Minibinder variants against Immunity protein 8

The target is Immunity protein 8 of a polymorphic toxin system: MNAELKRLHSPDIYDLENYKPESPTSFNFLLQAMIGPAGEDGEESFDIDVCTPKWIEENCEQDVVLIGRHYLIVREYNYKKIDEFIRKFLLSCVGEDWNEVANKVARLGFWEFEDYES

The starting minibinder is: SPRRFFARRGGFDDPEVRHGALQHYQRMIERRRRIIGPVTVESIRALNLSEAEKEVAIEALRLL

Co-folded model of the target and the binder:
């Protein structure tokens, strides 16, 4: 079973393909990579924090330690590069069932079924 | 078996689908509070979400 990118969406950005950040080197947004089994219907959300190094520097609180998991760090906004990177990453996400595939995809983005709240 | 993402961003009248959607939007709201700042009903209505998704997200905000 292989993973397939079904679509990209952001709650923060109306039109991802034509998005132009006000600051080309300092921005952030939530990217929802909708990913499901290749050649089958269905998708699940894998949430990615897209940001620039300058945005982190400007917006990280003083002595806060951040866990860098599920960040996609870019130096500029380029929709095609983000899309191609994600599609290439998914080529390595192979498994016997969807749970196995989704756990591999979860290295890239926060899977909606990763860990429950206690 | 894997869950559907909100039955393709719909079907929130199904209790199991709605429960999963509520958890998803609670996590989204908590991340936004940490990174961006306060989340309000007005800020959710401004998001690039469907009306059905906004309704569930507002309920998730109320439960937090």
């Amino acid at each position: 079973m292989n993973a397939e990118l079904k679509r990209l969406h952001s709650p923060d950005i109306y039109d991802l393909e034509n998005y132009k950040p006000e600051s080309p080197t300092s921005f952030n947004f939530l990217l929802q990579a909708m990913i499901g089994p290749a050649g089958e219907d269905g998708e699940e959300s894998f949430d990615i924090d897209v940001c620039t190094p300058k945005w982190i520097e400007e917006n990280c609180e003083q002595d806060v330690v951040l866990i860098g998991r599920h960040y996609l760090i870019v130096r500029e906004y380029n929709y095609k590069k983000i899309d191609e990177f994600i599609r290439k990453f998914l080529l390595s996400c192979v498994g016997e069932d969807w749970n196995e595939v989704a756990n591999k995809v979860a290295r890239l983005g926060f899977w909606e079924f990763e860990d429950y709240e206690s | 078996s894997p869950r559907r993402f909100f039955a393709r961003r719909g079907g929130f009248d199904d209790p199991e689908v709605r429960h999963g959607a509520l958890q998803h939007y609670q996590r989204m709201i908590e991340r936004r509070r940490r990174i961006i700042g306060p989340v309000t009903v007005e800020s959710i209505r401004a998001l690039n979400l469907s009306e059905a998704e906004k309704e569930v997200a507002i309920e998730a905000l109320r439960l937090l």

All structures and binding outcomes here are computed, not measured.

Round 1 swaps L47Q into the starting binder and impairs predicted binding. This loop leucine grazes the target's P11 and D12, while glutamine rests against P11. Binder H24 also loses its hydrogen bond to target Q32, but the contacts offer no clear explanation.

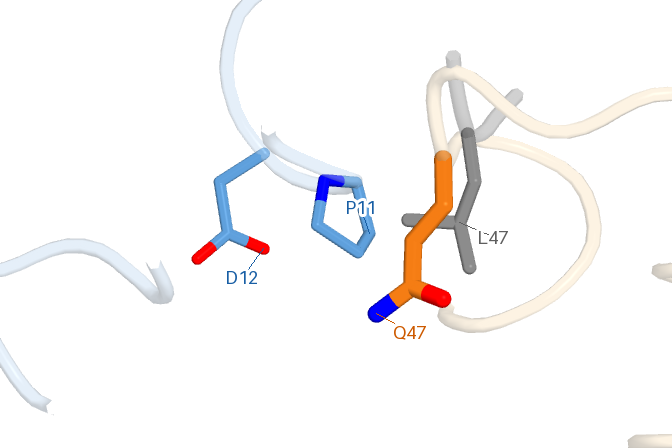
L47Q near target P11 and D12, with the old side chain gray, the new one orange and target residues blue. The close-ups each come from a single predicted structure, whose polar contacts are dashed; the text follows the consensus of the predictions, so the two can differ.

In round 2, the R27P variant is predicted to bind less tightly than the running best, still the starting design. In the binder's first helix, R27 lies against target F110 and hydrogen bonds to the backbone of E112 and E114. The variant cannot be placed reliably, plausibly because proline removes those bonds and disrupts the helix.

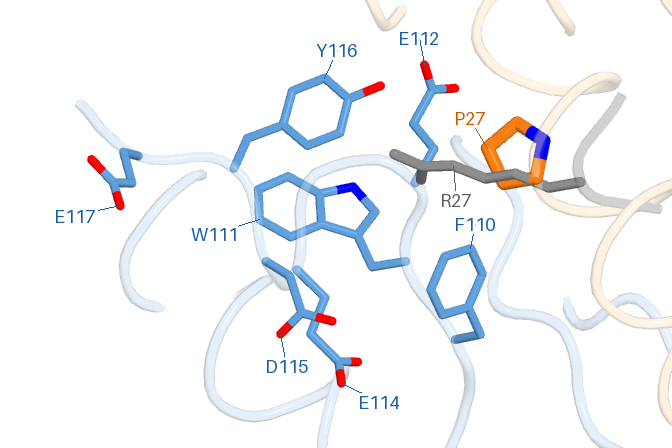
R27P beside target F110, E112 and E114.

With R8L/R9Q/R32E in round 3, the predicted verdict is a large impairment. Binder loop residues R8 and R9 normally brush target E43 and hydrogen bond to Q32, respectively, while helical R32 forms a salt bridge with target D12. No dependable pose emerges. Glutamate facing aspartate should repel, though its share of the damage is unknown.

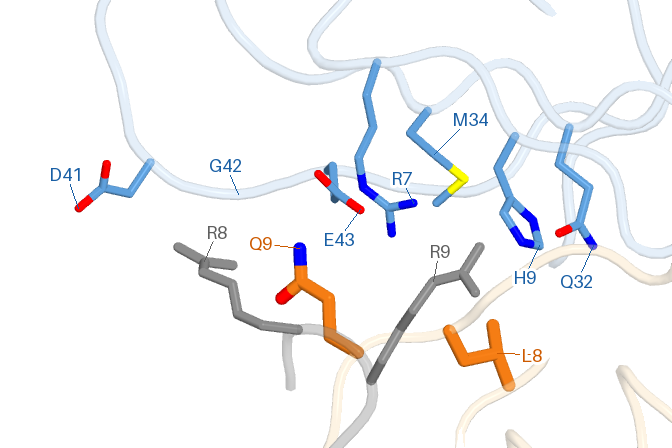
R9Q and R8L laid onto the earlier pose, near target R7, Q32 and E43.

Round 4 brings in N48L, which sharply weakens modelled binding and leaves the pose uncertain. This loop asparagine nestles against target P11, I13 and Y14, hydrogen bonding through its side chain to the backbone of S10 and I13. Leucine is similar in size but cannot make those bonds, which probably explains the loss.

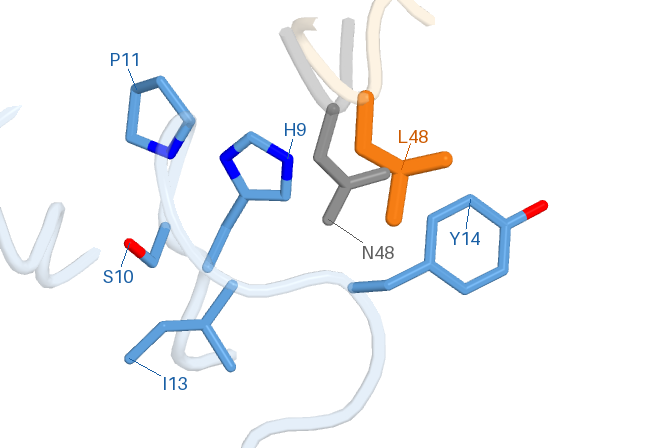
N48L laid onto the earlier pose, beside target S10, P11, I13 and Y14.

The N48W complex in round 5 is computed to be less tight than the running best. Tryptophan also gives up the bonds to target S10 and I13, but retains main-chain bonds to H9 and P11 and covers P11 through Y14. That broad surface may be why it costs less than leucine.

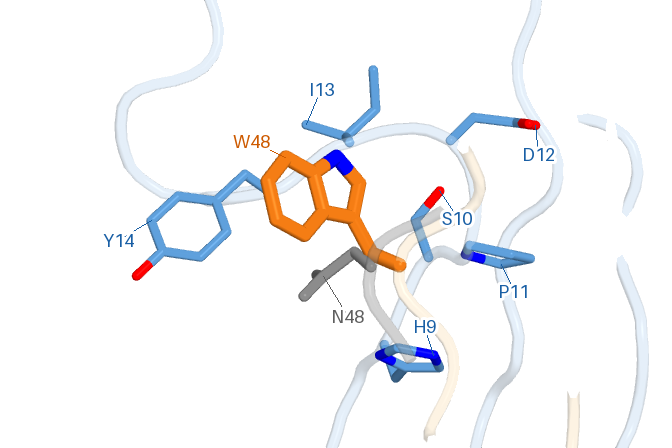
N48W against the target's H9 through Y14.

For F5R in round 6, the prediction is essentially no change, so the starting design stays. The loop phenylalanine only skims target E112. In a shifted pose, arginine bonds to the backbone of target D41 and touches G42, with no evident net benefit.

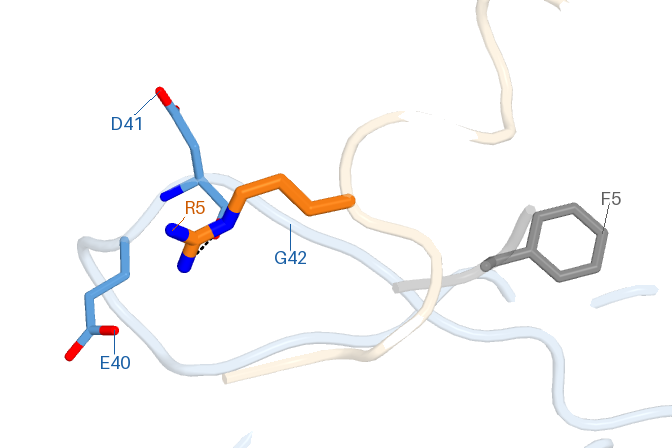
F5R near target E40, D41 and G42, with the old binder laid onto the new pose.

Swapped in for round 7, G20H boosts predicted binding and is carried forward. Glycine at this first-helix position has no steady contact, whereas histidine hydrogen bonds to target E112 and lies against F113 and Y116. It likely fills vacant space, and replacing glycine may also steady the helix. The gain comes despite binder H24 losing its bond to target Q32.

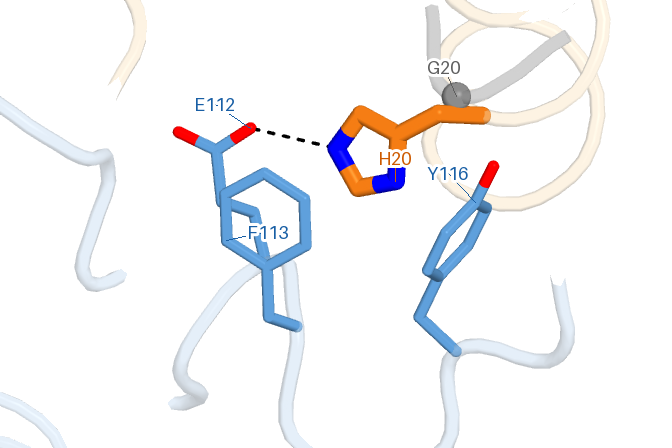
G20H beside target E112, F113 and Y116.

In round 8, R3P/R31M/L49E is expected to bind about as tightly as the running best and is not kept. Helical position 31 loses its salt bridge to target D49. In the binder's loops, P3 gains contact with target P37 and W98, and E49 adds a hydrogen bond to target H9. The gains and losses may cancel.

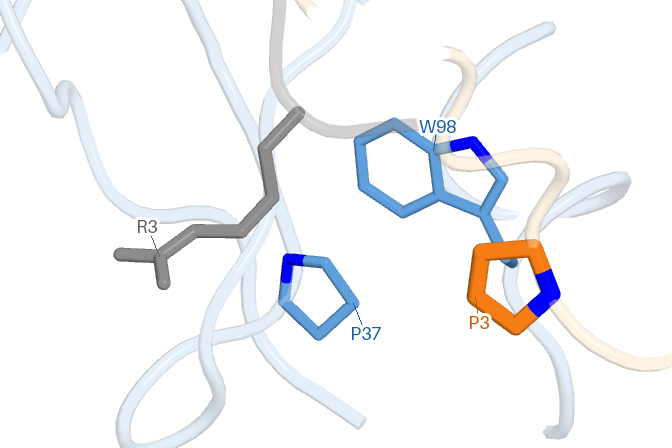
R3P near target P37 and W98, with the old binder laid onto the new pose.

When round 9 introduces R3I/E16H/R32V, the computed result is much weaker binding, with no trustworthy pose. Beforehand, binder R3 has no steady partner and E16 just reaches target Y116. Losing the bridge from binder R32 to target D12 is therefore the natural suspect, as in round 3, but neither round isolates it.

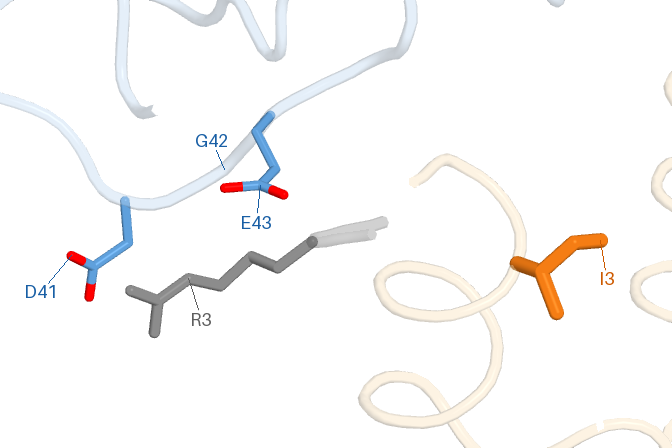
R3I laid onto the earlier pose, near target D41, G42 and E43.

Round 10 applies F5Y/R27H/R31P and severely impairs predicted binding. The original residues meet target F113, F110 and D49, respectively, and the variant has no reliable placement. Another proline inside the first helix is a plausible cause, although the other edits may contribute.

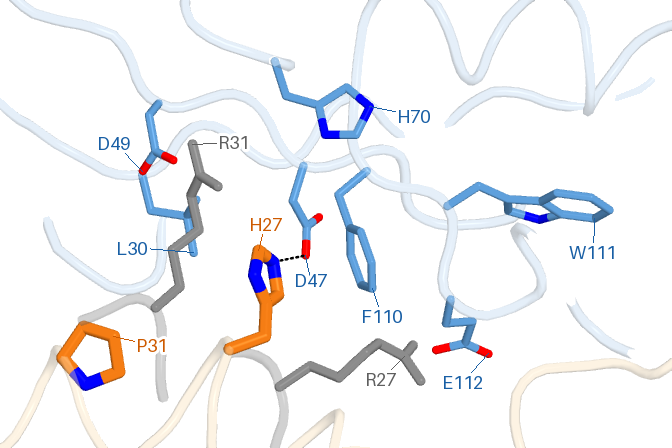
R27H and R31P near target D47, D49 and F110.

The F6Y/H24Y/L47M variant of round 11 is modelled to bind more tightly and becomes the running best. On the first helix, H24 merely leans on target E112, while the longer tyrosine also hydrogen bonds to Q32 and D47 in the target's strands. Binder position 6 still has no steady partner, and M47 meets target P11 as leucine does. Binder Y24 looks like the main contributor, but the edits arrive together and the pose shifts.

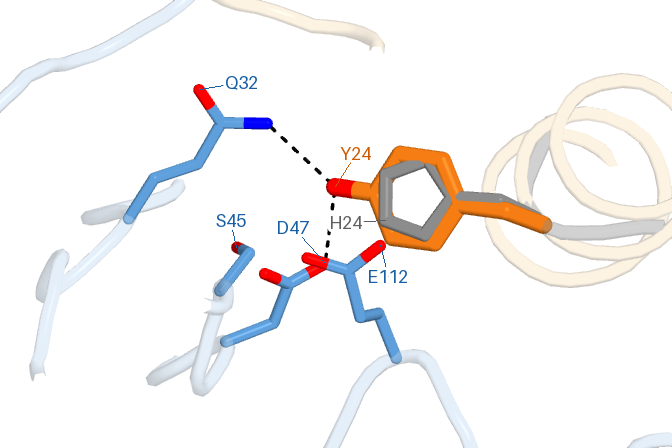
H24Y among target Q32, S45, D47 and E112.

With R3L/R8Q/N48L in round 12, the predicted verdict is a large impairment, and the pose is unresolved. Before the edits, binder R3 touches target F113 and binder R8 hydrogen bonds to target H9. N48L is already very costly alone, so losing its bonds to the target backbone could be enough.

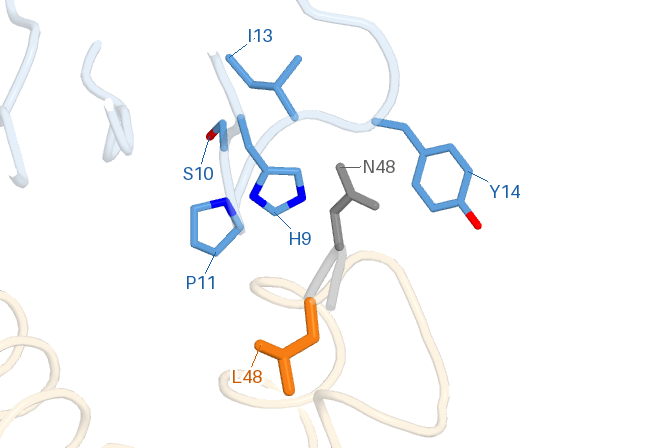
N48L laid onto the earlier pose, near target H9, S10, P11 and I13.

Round 13 puts F5R/A21F/Y24H into the running best and lowers predicted affinity. As the pose shifts, binder position 5 trades target M34, S45 and E112 for F113 and Y116, and the new F21 scarcely reaches target E112. Returning to histidine at 24 removes the bonds to target Q32 and D47, which supports the case for tyrosine without proving it.

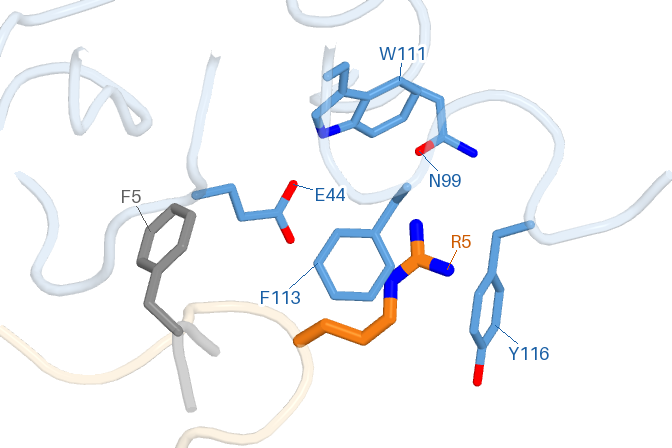
F5R near target F113 and Y116, with the old binder laid onto the new pose.

In round 14, the Y6R/Q23R/I35V complex is computed to be about as tight as the running best, which stays. In a shifted pose, binder R6 makes only glancing contacts. On the first helix, R23 keeps target Y116 and bonds to the backbone of E114 instead of E117, while the smaller V35 keeps target W55 but loses Y71. These look like modest exchanges.

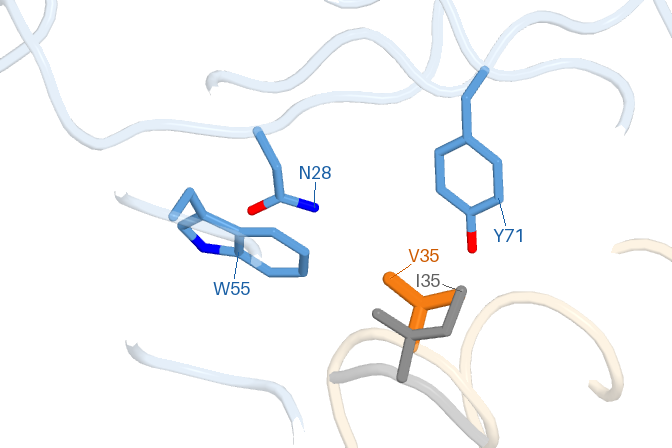
I35V near target N28, W55 and Y71.

For H19L/H20F/M47F in round 15, the prediction is far weaker binding. Binder H19 touches target Y116 and S118 and bonds to the E117 backbone, all of which leucine loses. Binder F20 keeps histidine's neighbours but cannot bond to the backbone of target E112, and F47 still meets target P11. This suggests that hydrophobic contact alone is insufficient at 19 and 20.

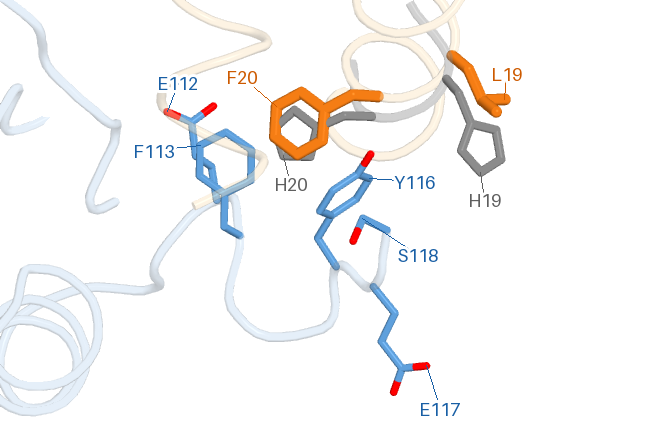
H20F and H19L beside target E112, F113, Y116, E117 and S118.

Swapped in for round 16, R27F/R31M/N48L greatly impairs modelled binding and yields no credible pose. Phenylalanine cannot replace the bond from binder R27 to the backbone of target W111, while binder R31 has only faint contacts to lose. N48L again offers a sufficient explanation, so little can be inferred about the other edits.

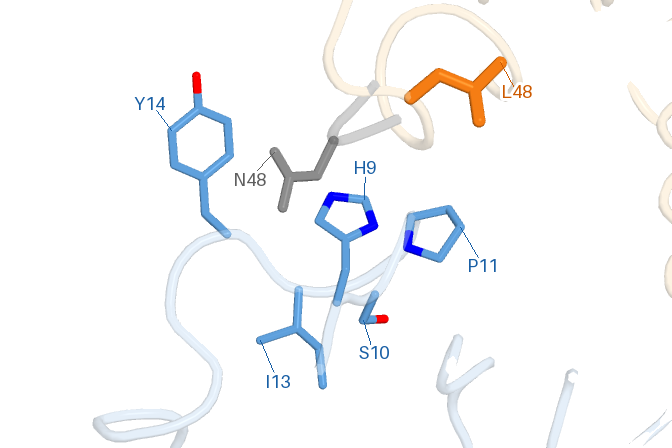
N48L laid onto the earlier pose, alongside target S10, I13 and Y14.

The S1I/Y6M/R31H variant in round 17 is predicted to bind more tightly and takes over as the running best. Binder I1 remains peripheral, but M6 reaches target D41 and G42, where tyrosine has no steady contact. Binder H31 turns a marginal contact with target D49 into a hydrogen bond, perhaps because a shorter side chain fits this pose. The binder's P2 and R3 also gain contacts, so no single edit earns the credit.

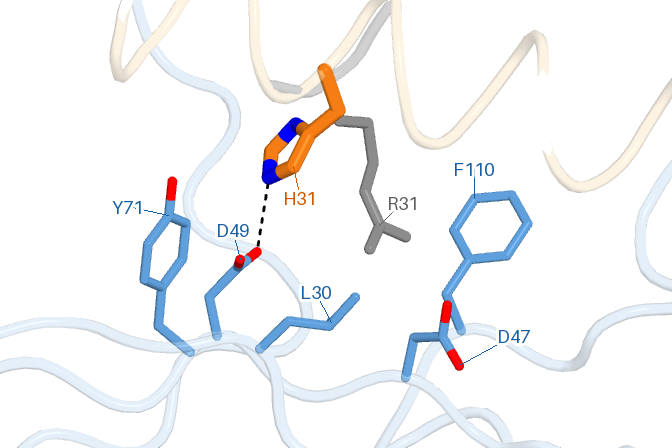
R31H among target L30, D47, D49, Y71 and F110.

When round 18 introduces R3Y/Q23M/Y24R, the computed verdict is impairment. Binder position 3 exchanges a salt bridge with target E40 for a hydrogen bond, and M23 lets go of target Y116 and E117. Binder R24 bonds to target S45 instead of Q32 and D47. Any of these losses could matter.

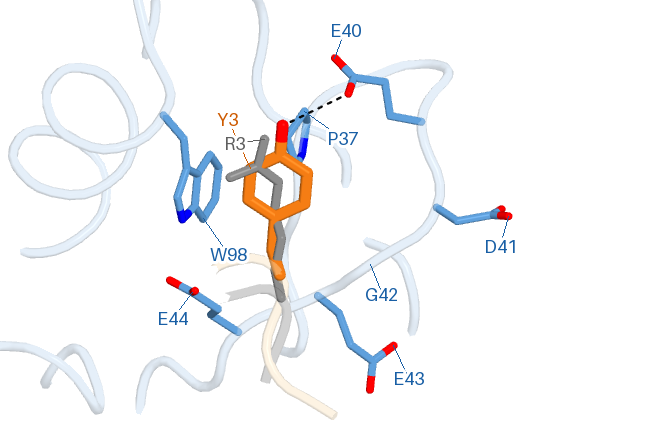
R3Y near target P37, E40, E44 and W98.

Round 19 applies I1R/R4F/M47W and weakens predicted binding. Binder R1 gains a salt bridge with target E44, but position 4 loses its main-chain bond to that residue and moves from target F113 to E112. Binder W47 only brushes target P11 and loses its main-chain bond to Y14, possibly because tryptophan is too bulky here.

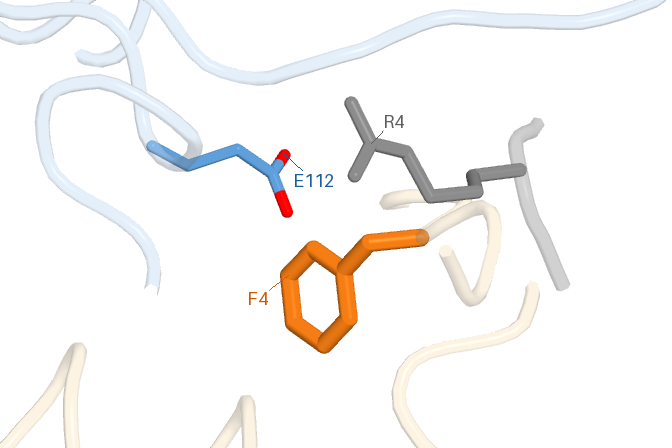
R4F near target E112, with the old binder laid onto the new pose.

The overall best is the round 17 design, carrying S1I/F6M/G20H/H24Y/R31H/L47M. It has a confidently modelled interface and far better predicted binding than the start: IPRRFMARRGGFDDPEVRHHALQYYQRMIEHRRRIIGPVTVESIRAMNLSEAEKEVAIEALRLL

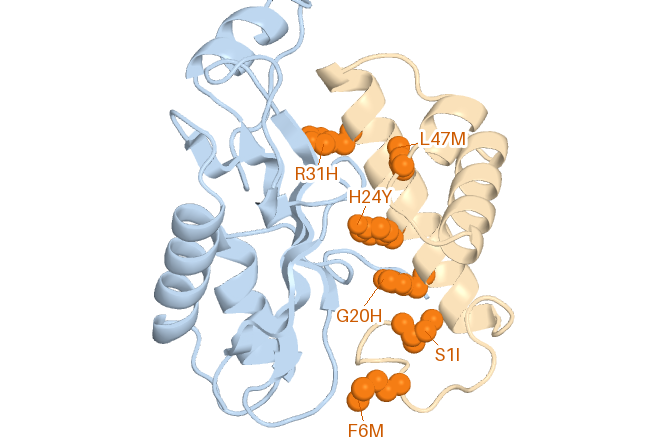
The final complex, with the target pale blue, the binder pale orange and side chains that differ from the start as orange spheres.

The predictions favor a first helix that combines close contact with hydrogen bonding: histidine at 20 against target E112, F113 and Y116, and arginine at 27 against F110. With less certainty, since the evidence comes from combined edits, they favor tyrosine at 24 for target Q32 and D47, histidine at 31 for D49, arginine at 32 for D12, and polar residues at 19 and 23 near Y116.

In the binder's loops, they favor asparagine at 48 to bond with the target backbone around P11, and probably a medium-sized hydrophobic residue at 47 and arginine at 3 near target E40. They argue against proline in the first helix and, in most cases, against replacing a hydrogen-bonding side chain with a hydrophobic one, most clearly at binder N48.